The surface covered by this nanobody lay on an archaeal class I SAM-dependent methyltransferase and took in a helix, a nearby strand and the adjoining loops. All structures and binding effects described here were predicted by computation, and none was measured.

Target sequence: MDYDIIFNSYNSLHEEEQLKKLDLISAFLKVNKSDKLLDIGSGTGISTDFFDCFSVGIDPSFNMLRLSKGYRINAFAESLPFKDNSFDIILALTSIHNFNNVDLAIEEIKRISKTNSKIVITLLKKSPKFSSIKKKLLSNFKFKTLEEERDVIFYKI

Starting nanobody: EVQLQESGGGLVQAGGSLRLSCAASGSDFSLLMFGWYRQAPGKQREVVAVISISGYTAYVDSVKGRFTISRDNAKNTVYLQMNSLKPEDTAVYYCNVQEFGDNGGEEWGKGTLVTVSS

Computed backbone of the complex, before any changes:
Amino acid sequence: MDYDIIFNSYNSLHEEEQLKKLDLISAFLKVNKSDKLLDIGSGTGISTDFFDCFSVGIDPSFNMLRLSKGYRINAFAESLPFKDNSFDIILALTSIHNFNNVDLAIEEIKRISKTNSKIVITLLKKSPKFSSIKKKLLSNFKFKTLEEERDVIFYKI
Amino acid sequence: EVQLQESGGGLVQAGGSLRLSCAASGSDFSLLMFGWYRQAPGKQREVVAVISISGYTAYVDSVKGRFTISRDNAKNTVYLQMNSLKPEDTAVYYCNVQEFGDNGGEEWGKGTLVTVSS
Repeated sequence: MDYDIIFNSYNSLHEEEQLKKLDLISAFLKVNKSDKLLDIGSGTGISTDFFDCFSVGIDPSFNMLRLSKGYRINAFAESLPFKDNSFDIILALTSIHNFNNVDLAIEEIKRISKTNSKIVITLLKKSPKFSSIKKKLLSNFKFKTLEEERDVIFYKI
Repeated sequence: EVQLQESGGGLVQAGGSLRLSCAASGSDFSLLMFGWYRQAPGKQREVVAVISISGYTAYVDSVKGRFTISRDNAKNTVYLQMNSLKPEDTAVYYCNVQEFGDNGGEEWGKGTLVTVSS
């Protein structure tokens, strides 16, 4: 955990919520230095840089990808610019409700994930799309779930 | 190495309460992240609740509002307060710990049996 990033982000409500979720996720997601992590809907990169491994962040917004550290790609979740079986860990924190086509994004996640990959997706409970996205996630993955204050955490580890 | 000692299981009537304890030793408690898991007969082990280093918590839907995970850093202990117990809560409950950082490891407790009778 990078305490300097956490301290400097205390004045942003969105970044504070992301750090809270990452802190919770770290209680059950084991990350090795050799792991290759994809962060879908990475925004400012807080979630992308949180774990100590090689990581790549993607976001469709150039304004959200202004951090110069690590690998950042301007892309949509529905068409990921990666080869099949590329990543050990997939994160999508409070981002899936903003995808244009959740079904296509799920197919892309499956395609770029290695066998036995770890996947963690969080979904805002107050999203109007909550029920439909939850059904799609549970029908496509053997996810377990945890509920925190604002999101349901779907995970396979 | 982190070592875990669970206690507080037992037999309780439906609607009753129990508090499970998990004492941790052998590492800096402030760098430890904890979870309670349970395994009912014939079922896979499932997560019940987790608590982060900073004290944030998450719960499986079936226990939310009834169970509370907490940590006492002064006593190096994590608790699971279980209220409004149901027969479906009958299981062996396991404490799980992960140490934060590059040298972090995972350890499991031996488990404590909770039996909820109707």

Residues were numbered sequentially along each chain, without an antibody numbering scheme. The target's helix presented Lys20, Asp23, Leu24, Ser26 and Ala27, mainly to the binder's CDR1 and CDR2. Its strand and the following loop presented Lys144, Leu146, Glu147 and Glu148 to CDR2 and the framework. Each variant was compared with the parent sequence, meaning the best design at that point.

## Y59K in CDR2

Computationally, the binder carrying Y59K bound comparably to the parent sequence. Tyr59 formed a main-chain hydrogen bond with the backbone of the target's Glu147, and lysine preserved it, as most side chains could. Elsewhere, the binder's Arg45 lost its backbone hydrogen bond to Lys144 and Val47 lost contact with Tyr155, at no evident net cost. Tyr59 was retained.

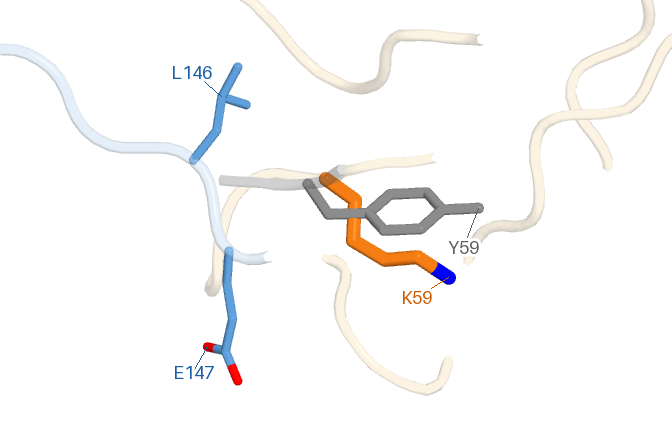
Y59K beside the target's Leu146 and Glu147, with the old side chain in gray, the new one in orange and target residues in blue. Throughout, dashed lines are the polar contacts of just the one model drawn; the text counts only contacts that most of the models share.

## S52T in CDR2

For S52T, the predicted outcome was a large loss of affinity. Ser52 hydrogen-bonded to the target's Asp23 and lay against both Asp23 and Leu24, whereas the threonine variant could not be placed reliably on the target. Threonine keeps the hydroxyl but adds a methyl branch, which may have been too bulky here. Serine stayed.

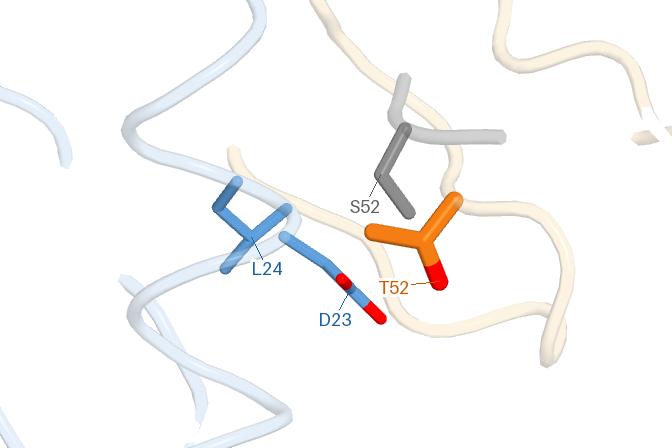
S52T with the target's Asp23 and Leu24.

## S54G in CDR2

With S54G in place, modelled binding was stronger than for the parent sequence. Ser54 had bonded to the target's Asp23 through both backbone and side chain, and glycine kept only the backbone bond. The contacts therefore did not explain the gain, although glycine's conformational freedom may have suited the turn of the loop. This variant became the parent sequence.

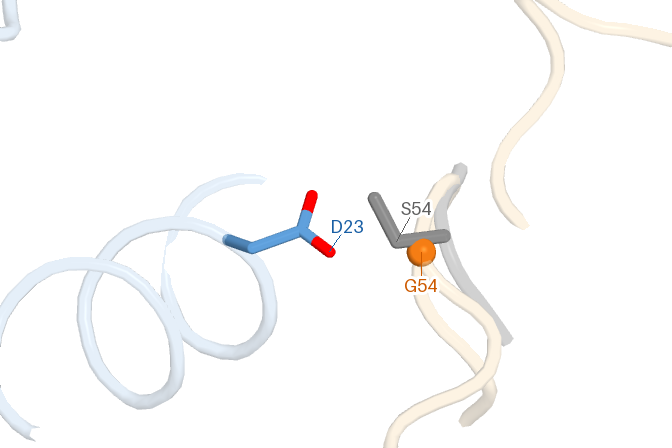
S54G next to the target's Asp23.

## Y56N in CDR2

On this prediction, Y56N weakened binding. Tyr56 rested across Lys20, Asp23 and Leu24 of the target's helix. Asparagine still touched Lys20 and Leu24 and made a hydrogen bond to Asp23, while the binder's Ala58 picked up contact with Leu24. These additions apparently did not replace the broad face of the aromatic ring, and tyrosine was kept.

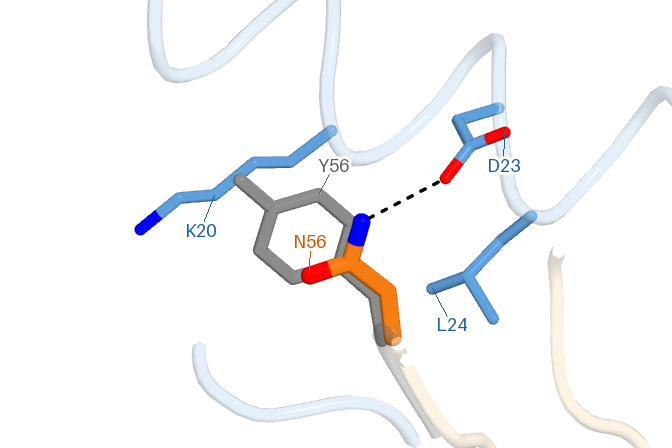
Y56N with the target's Lys20, Asp23 and Leu24.

## I51W in CDR2

When I51W was applied, expected binding fell sharply. Ile51 only grazed the target's Ala27, and the tryptophan variant gave no dependable binding geometry. This position usually faces into the nanobody fold, so the large ring may have displaced neighbouring CDR2 residues. The mutation was discarded.

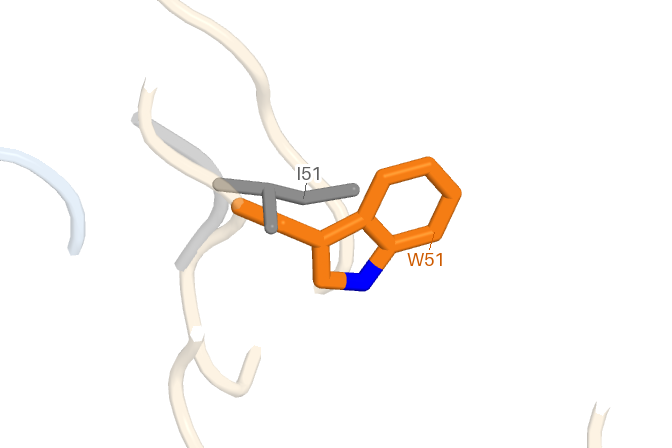
I51W, with no target residue close enough to be drawn.

## T57W in CDR2

Relative to the parent sequence, T57W lowered the predicted affinity. Thr57 lay at the margin of the target's Leu24, Glu147 and Glu148. Tryptophan extended that reach to Glu149, but every contact remained slight. A large hydrophobic ring probably had little to gain along this acidic edge, and Thr57 was left in place.

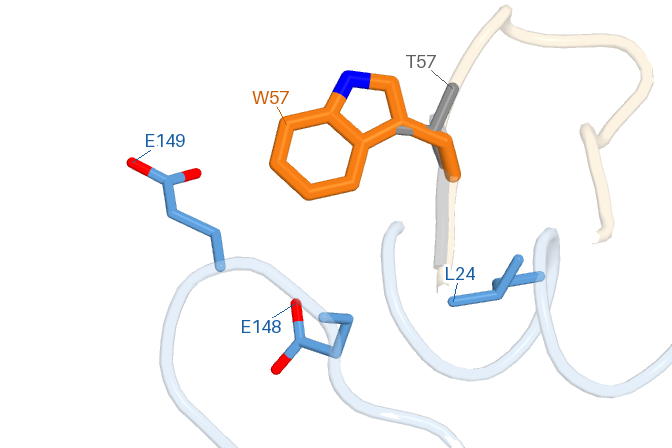
T57W near the target's Leu24, Glu148 and Glu149.

## Y56W in CDR2

In the model, the Y56W binder compared unfavorably with the parent sequence. Tryptophan kept tyrosine's contacts with the target's Lys20 and Asp23 but exchanged Leu24 for Phe7, while the binder's Ala58 again met Leu24. Since both a smaller and a larger residue had fared worse, tyrosine seemed to match the shape of this helical patch, and it remained.

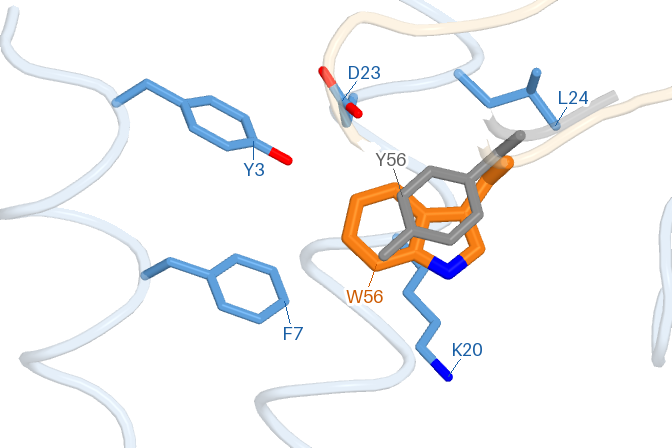
Y56W among the target's Tyr3, Phe7, Lys20, Asp23 and Leu24.

## Q98R in CDR3

The computed outcome for Q98R was a gain of affinity. Gln98 had only brushed the target's Ser26, Ala27 and Phe28, whereas arginine settled against Ala27 and Lys30 at the end of the helix. Because lysine shares arginine's charge, the benefit more plausibly came from packing of the long side chain than from electrostatics. The parent sequence now carried S54G/Q98R.

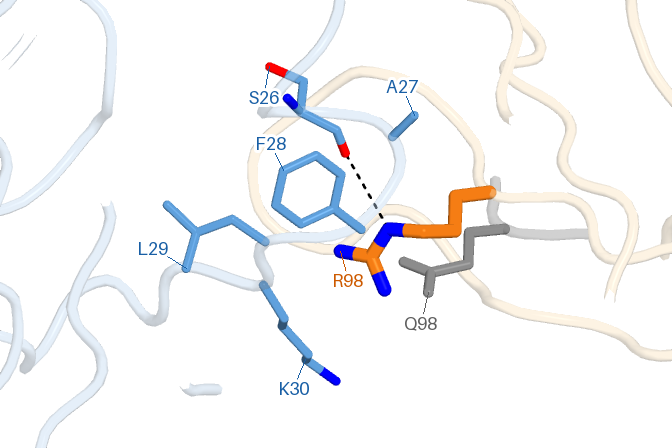
Q98R alongside the target's Ser26, Ala27, Phe28, Leu29 and Lys30.

## I53M in CDR2

With I53M, predicted binding was about the same as for the parent sequence. Ile53 leaned on the target's Tyr3, while the more flexible methionine gave up that contact and only skimmed Asp23. The Tyr3 contact thus appeared to contribute little. The mutation was not adopted.

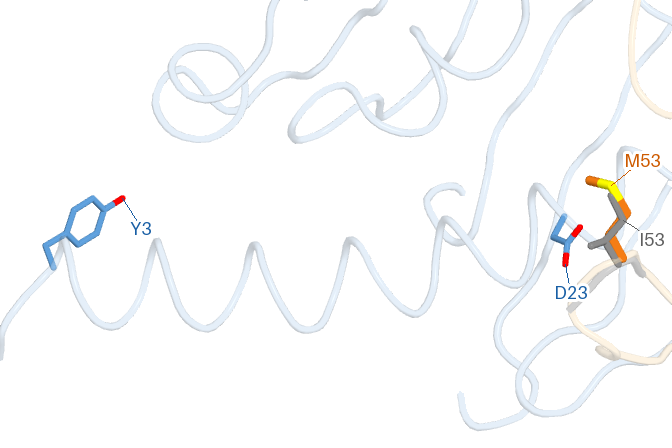
I53M with the target's Tyr3 and Asp23.

## M33Y in CDR1

According to the calculation, M33Y made binding much stronger. Met33 had covered the target's Ser26 and Ala27. Tyrosine kept both contacts and also reached Asp23, lying against it and forming a hydrogen bond, while the binder's Val50 gained contact with Ala27. The ring probably suited the flat surface left by these small helix residues, with its hydroxyl placed to meet the carboxylate. M33Y joined S54G/Q98R in the parent sequence.

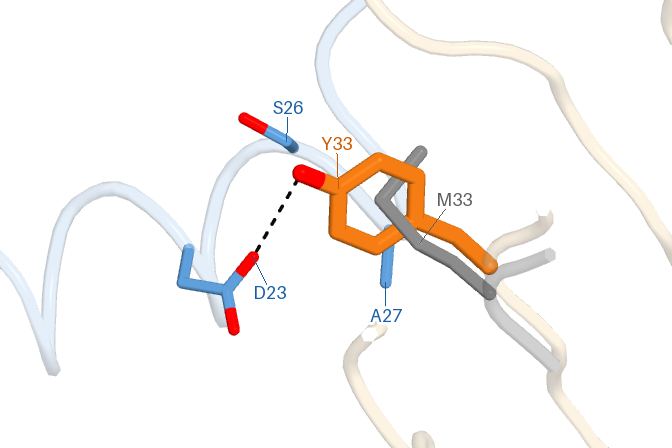
M33Y against the target's Asp23, Ser26 and Ala27.

## Y59T in CDR2

When Y59T was introduced, expected binding stayed flat. Threonine, like tyrosine and lysine before it, maintained the backbone pairing with the target's Glu147. Similar results from such different side chains suggested that this position contributed through its main chain. The parent sequence was unchanged.

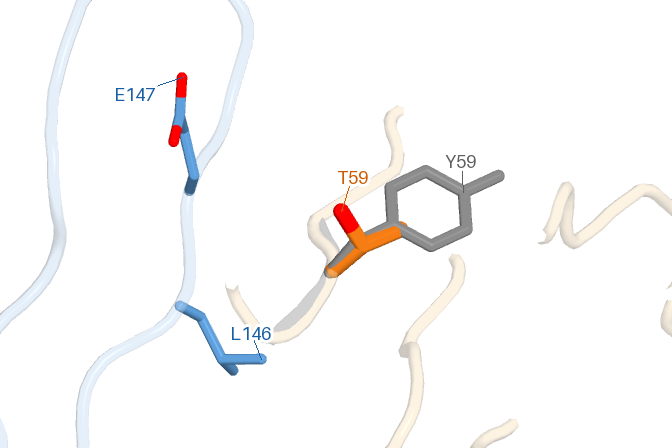
Y59T beside the target's Leu146 and Glu147.

## Y33P in CDR1

Against the parent sequence, Y33P greatly lowered the modelled affinity. Proline touched only the target's Ala27, giving up Ser26 and both the packing and the hydrogen bond at Asp23. The binder's Val50 also lost Ala27, although Ser52 gained contact with Leu24. Beyond its short reach, proline lacks a backbone NH and may have distorted the end of CDR1. Tyr33 was kept.

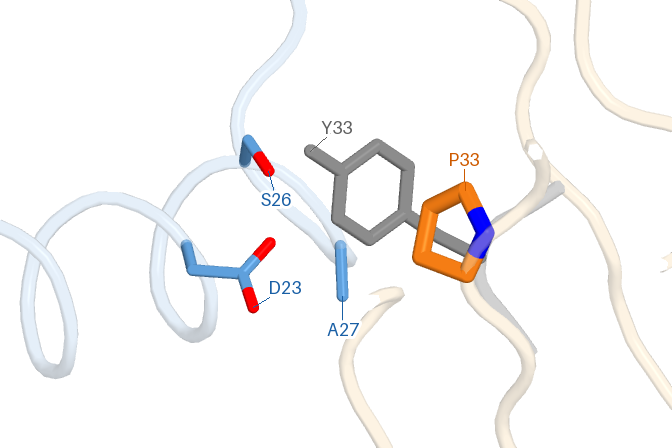
Y33P with the target's Asp23, Ser26 and Ala27.

## Y33L in CDR1

Computationally, the binder carrying Y33L bound less well than the parent sequence. Leucine covered the target's Ser26 and Ala27, much as methionine had, but did not engage Asp23. A new backbone hydrogen bond from the binder's Ile53 to Asp23 did not make up the difference. Methionine, proline and leucine had all missed Asp23, which suggested that reaching it underlay tyrosine's advantage. Tyrosine again stayed.

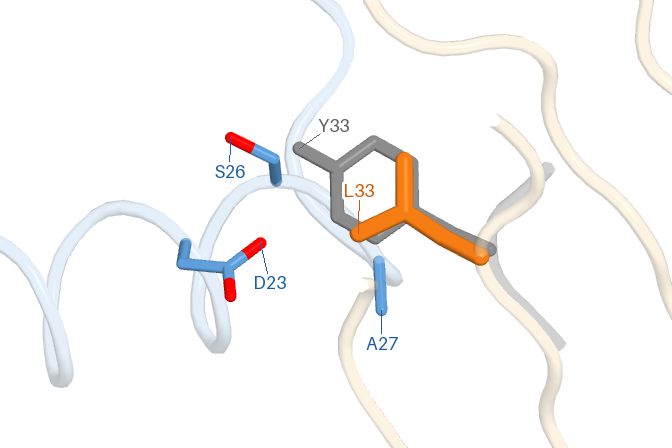
Y33L facing the target's Asp23, Ser26 and Ala27.

## F100W in CDR3

For F100W, the prediction was essentially no change in affinity. Phe100 had touched the target's Met1 in the starting design but had no consistent partner in this parent sequence. Tryptophan hydrogen-bonded to the Met1 backbone and nestled against the target's Tyr3, Ile6 and Phe50. Why these contacts brought no gain was unclear, and the mutation was not carried forward.

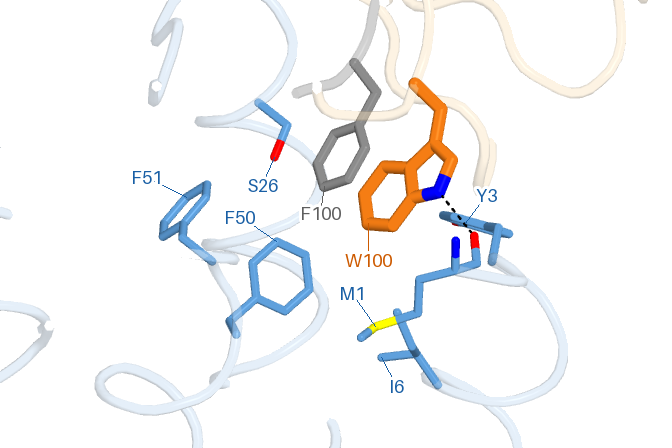
F100W among the target's Met1, Tyr3, Ile6, Ser26, Phe50 and Phe51.

## I53V in CDR2

With I53V in place, computed binding matched that of the parent sequence. In this background Ile53 made only glancing contact with the target's Asp23, and the shorter valine did the same. The binder's Tyr56 lost contact with Leu24 without an evident penalty, so that contact alone probably did not account for the preference for tyrosine at 56. Ile53 was retained.

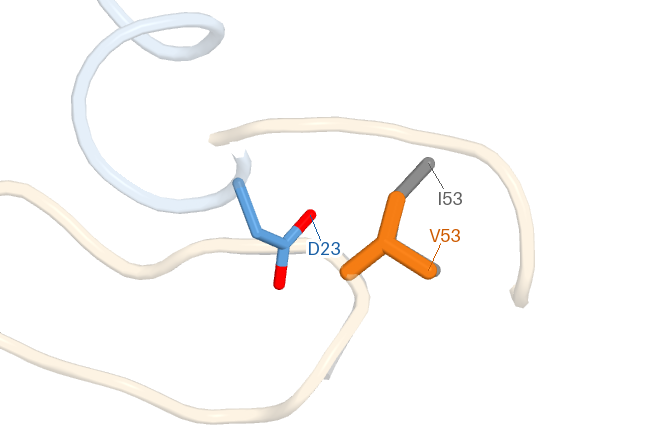
I53V near the target's Asp23.

## I53Y in CDR2

On this prediction, I53Y made binding weaker. Tyrosine pressed against the target's Asp23, which isoleucine had scarcely reached, but formed no hydrogen bond to it. Since methionine and valine were tolerated, the bulkier ring may have crowded a carboxylate already engaged by other binder residues. The mutation was dropped.

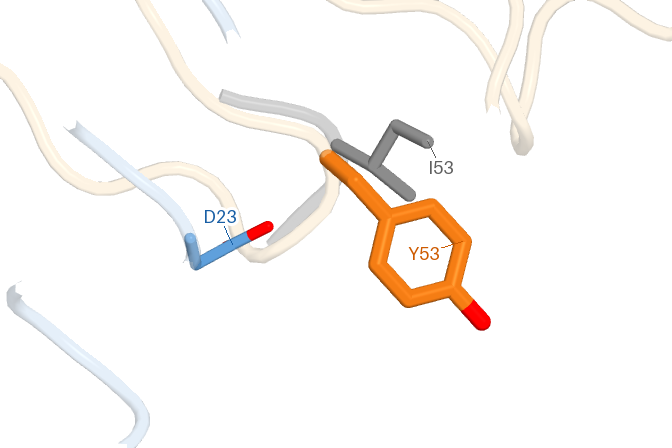
I53Y next to the target's Asp23.

## The resulting design and the preferences of the target

The best design overall carried M33Y/S54G/Q98R. It was predicted to bind far better than the starting nanobody, and its interface was modelled with confidence.

Final sequence: EVQLQESGGGLVQAGGSLRLSCAASGSDFSLLYFGWYRQAPGKQREVVAVISIGGYTAYVDSVKGRFTISRDNAKNTVYLQMNSLKPEDTAVYYCNVREFGDNGGEEWGKGTLVTVSS

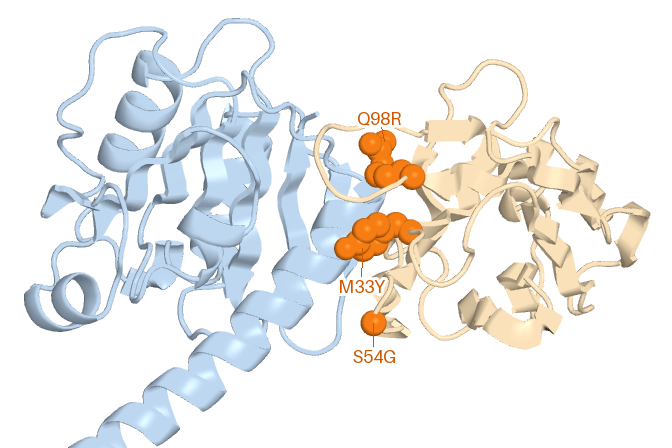
The whole final complex, with the target in pale blue, the binder in pale orange and the side chains that differ from the start as orange spheres.

The predictions favored a binder organized around the target's Asp23, which received hydrogen bonds from Tyr33, Ser52 and the backbone of Gly54. They preferred tyrosine at binder position 33, spanning Asp23, Ser26 and Ala27, an unbranched serine at 52, glycine at 54, and tyrosine at 56 over Lys20, Asp23 and Leu24. Arginine was favored over glutamine at 98, although its contacts were not prominent in the final model.

On the strand side, the binder's Val47 and Val50 provided hydrophobic cover for Leu146, and Lys64 formed a salt bridge with Glu147, though none of these was varied. Position 59 paired with Glu147 through its backbone and accepted quite different side chains. Position 53 tolerated isoleucine, methionine or valine, and position 100 either phenylalanine or tryptophan.

The predictions argued against threonine at 52, proline or leucine at 33, asparagine or tryptophan at 56, and large aromatic residues at 51, 53 and 57. They favored side chains that fitted the helix closely and left room for the hydrogen bonds to Asp23.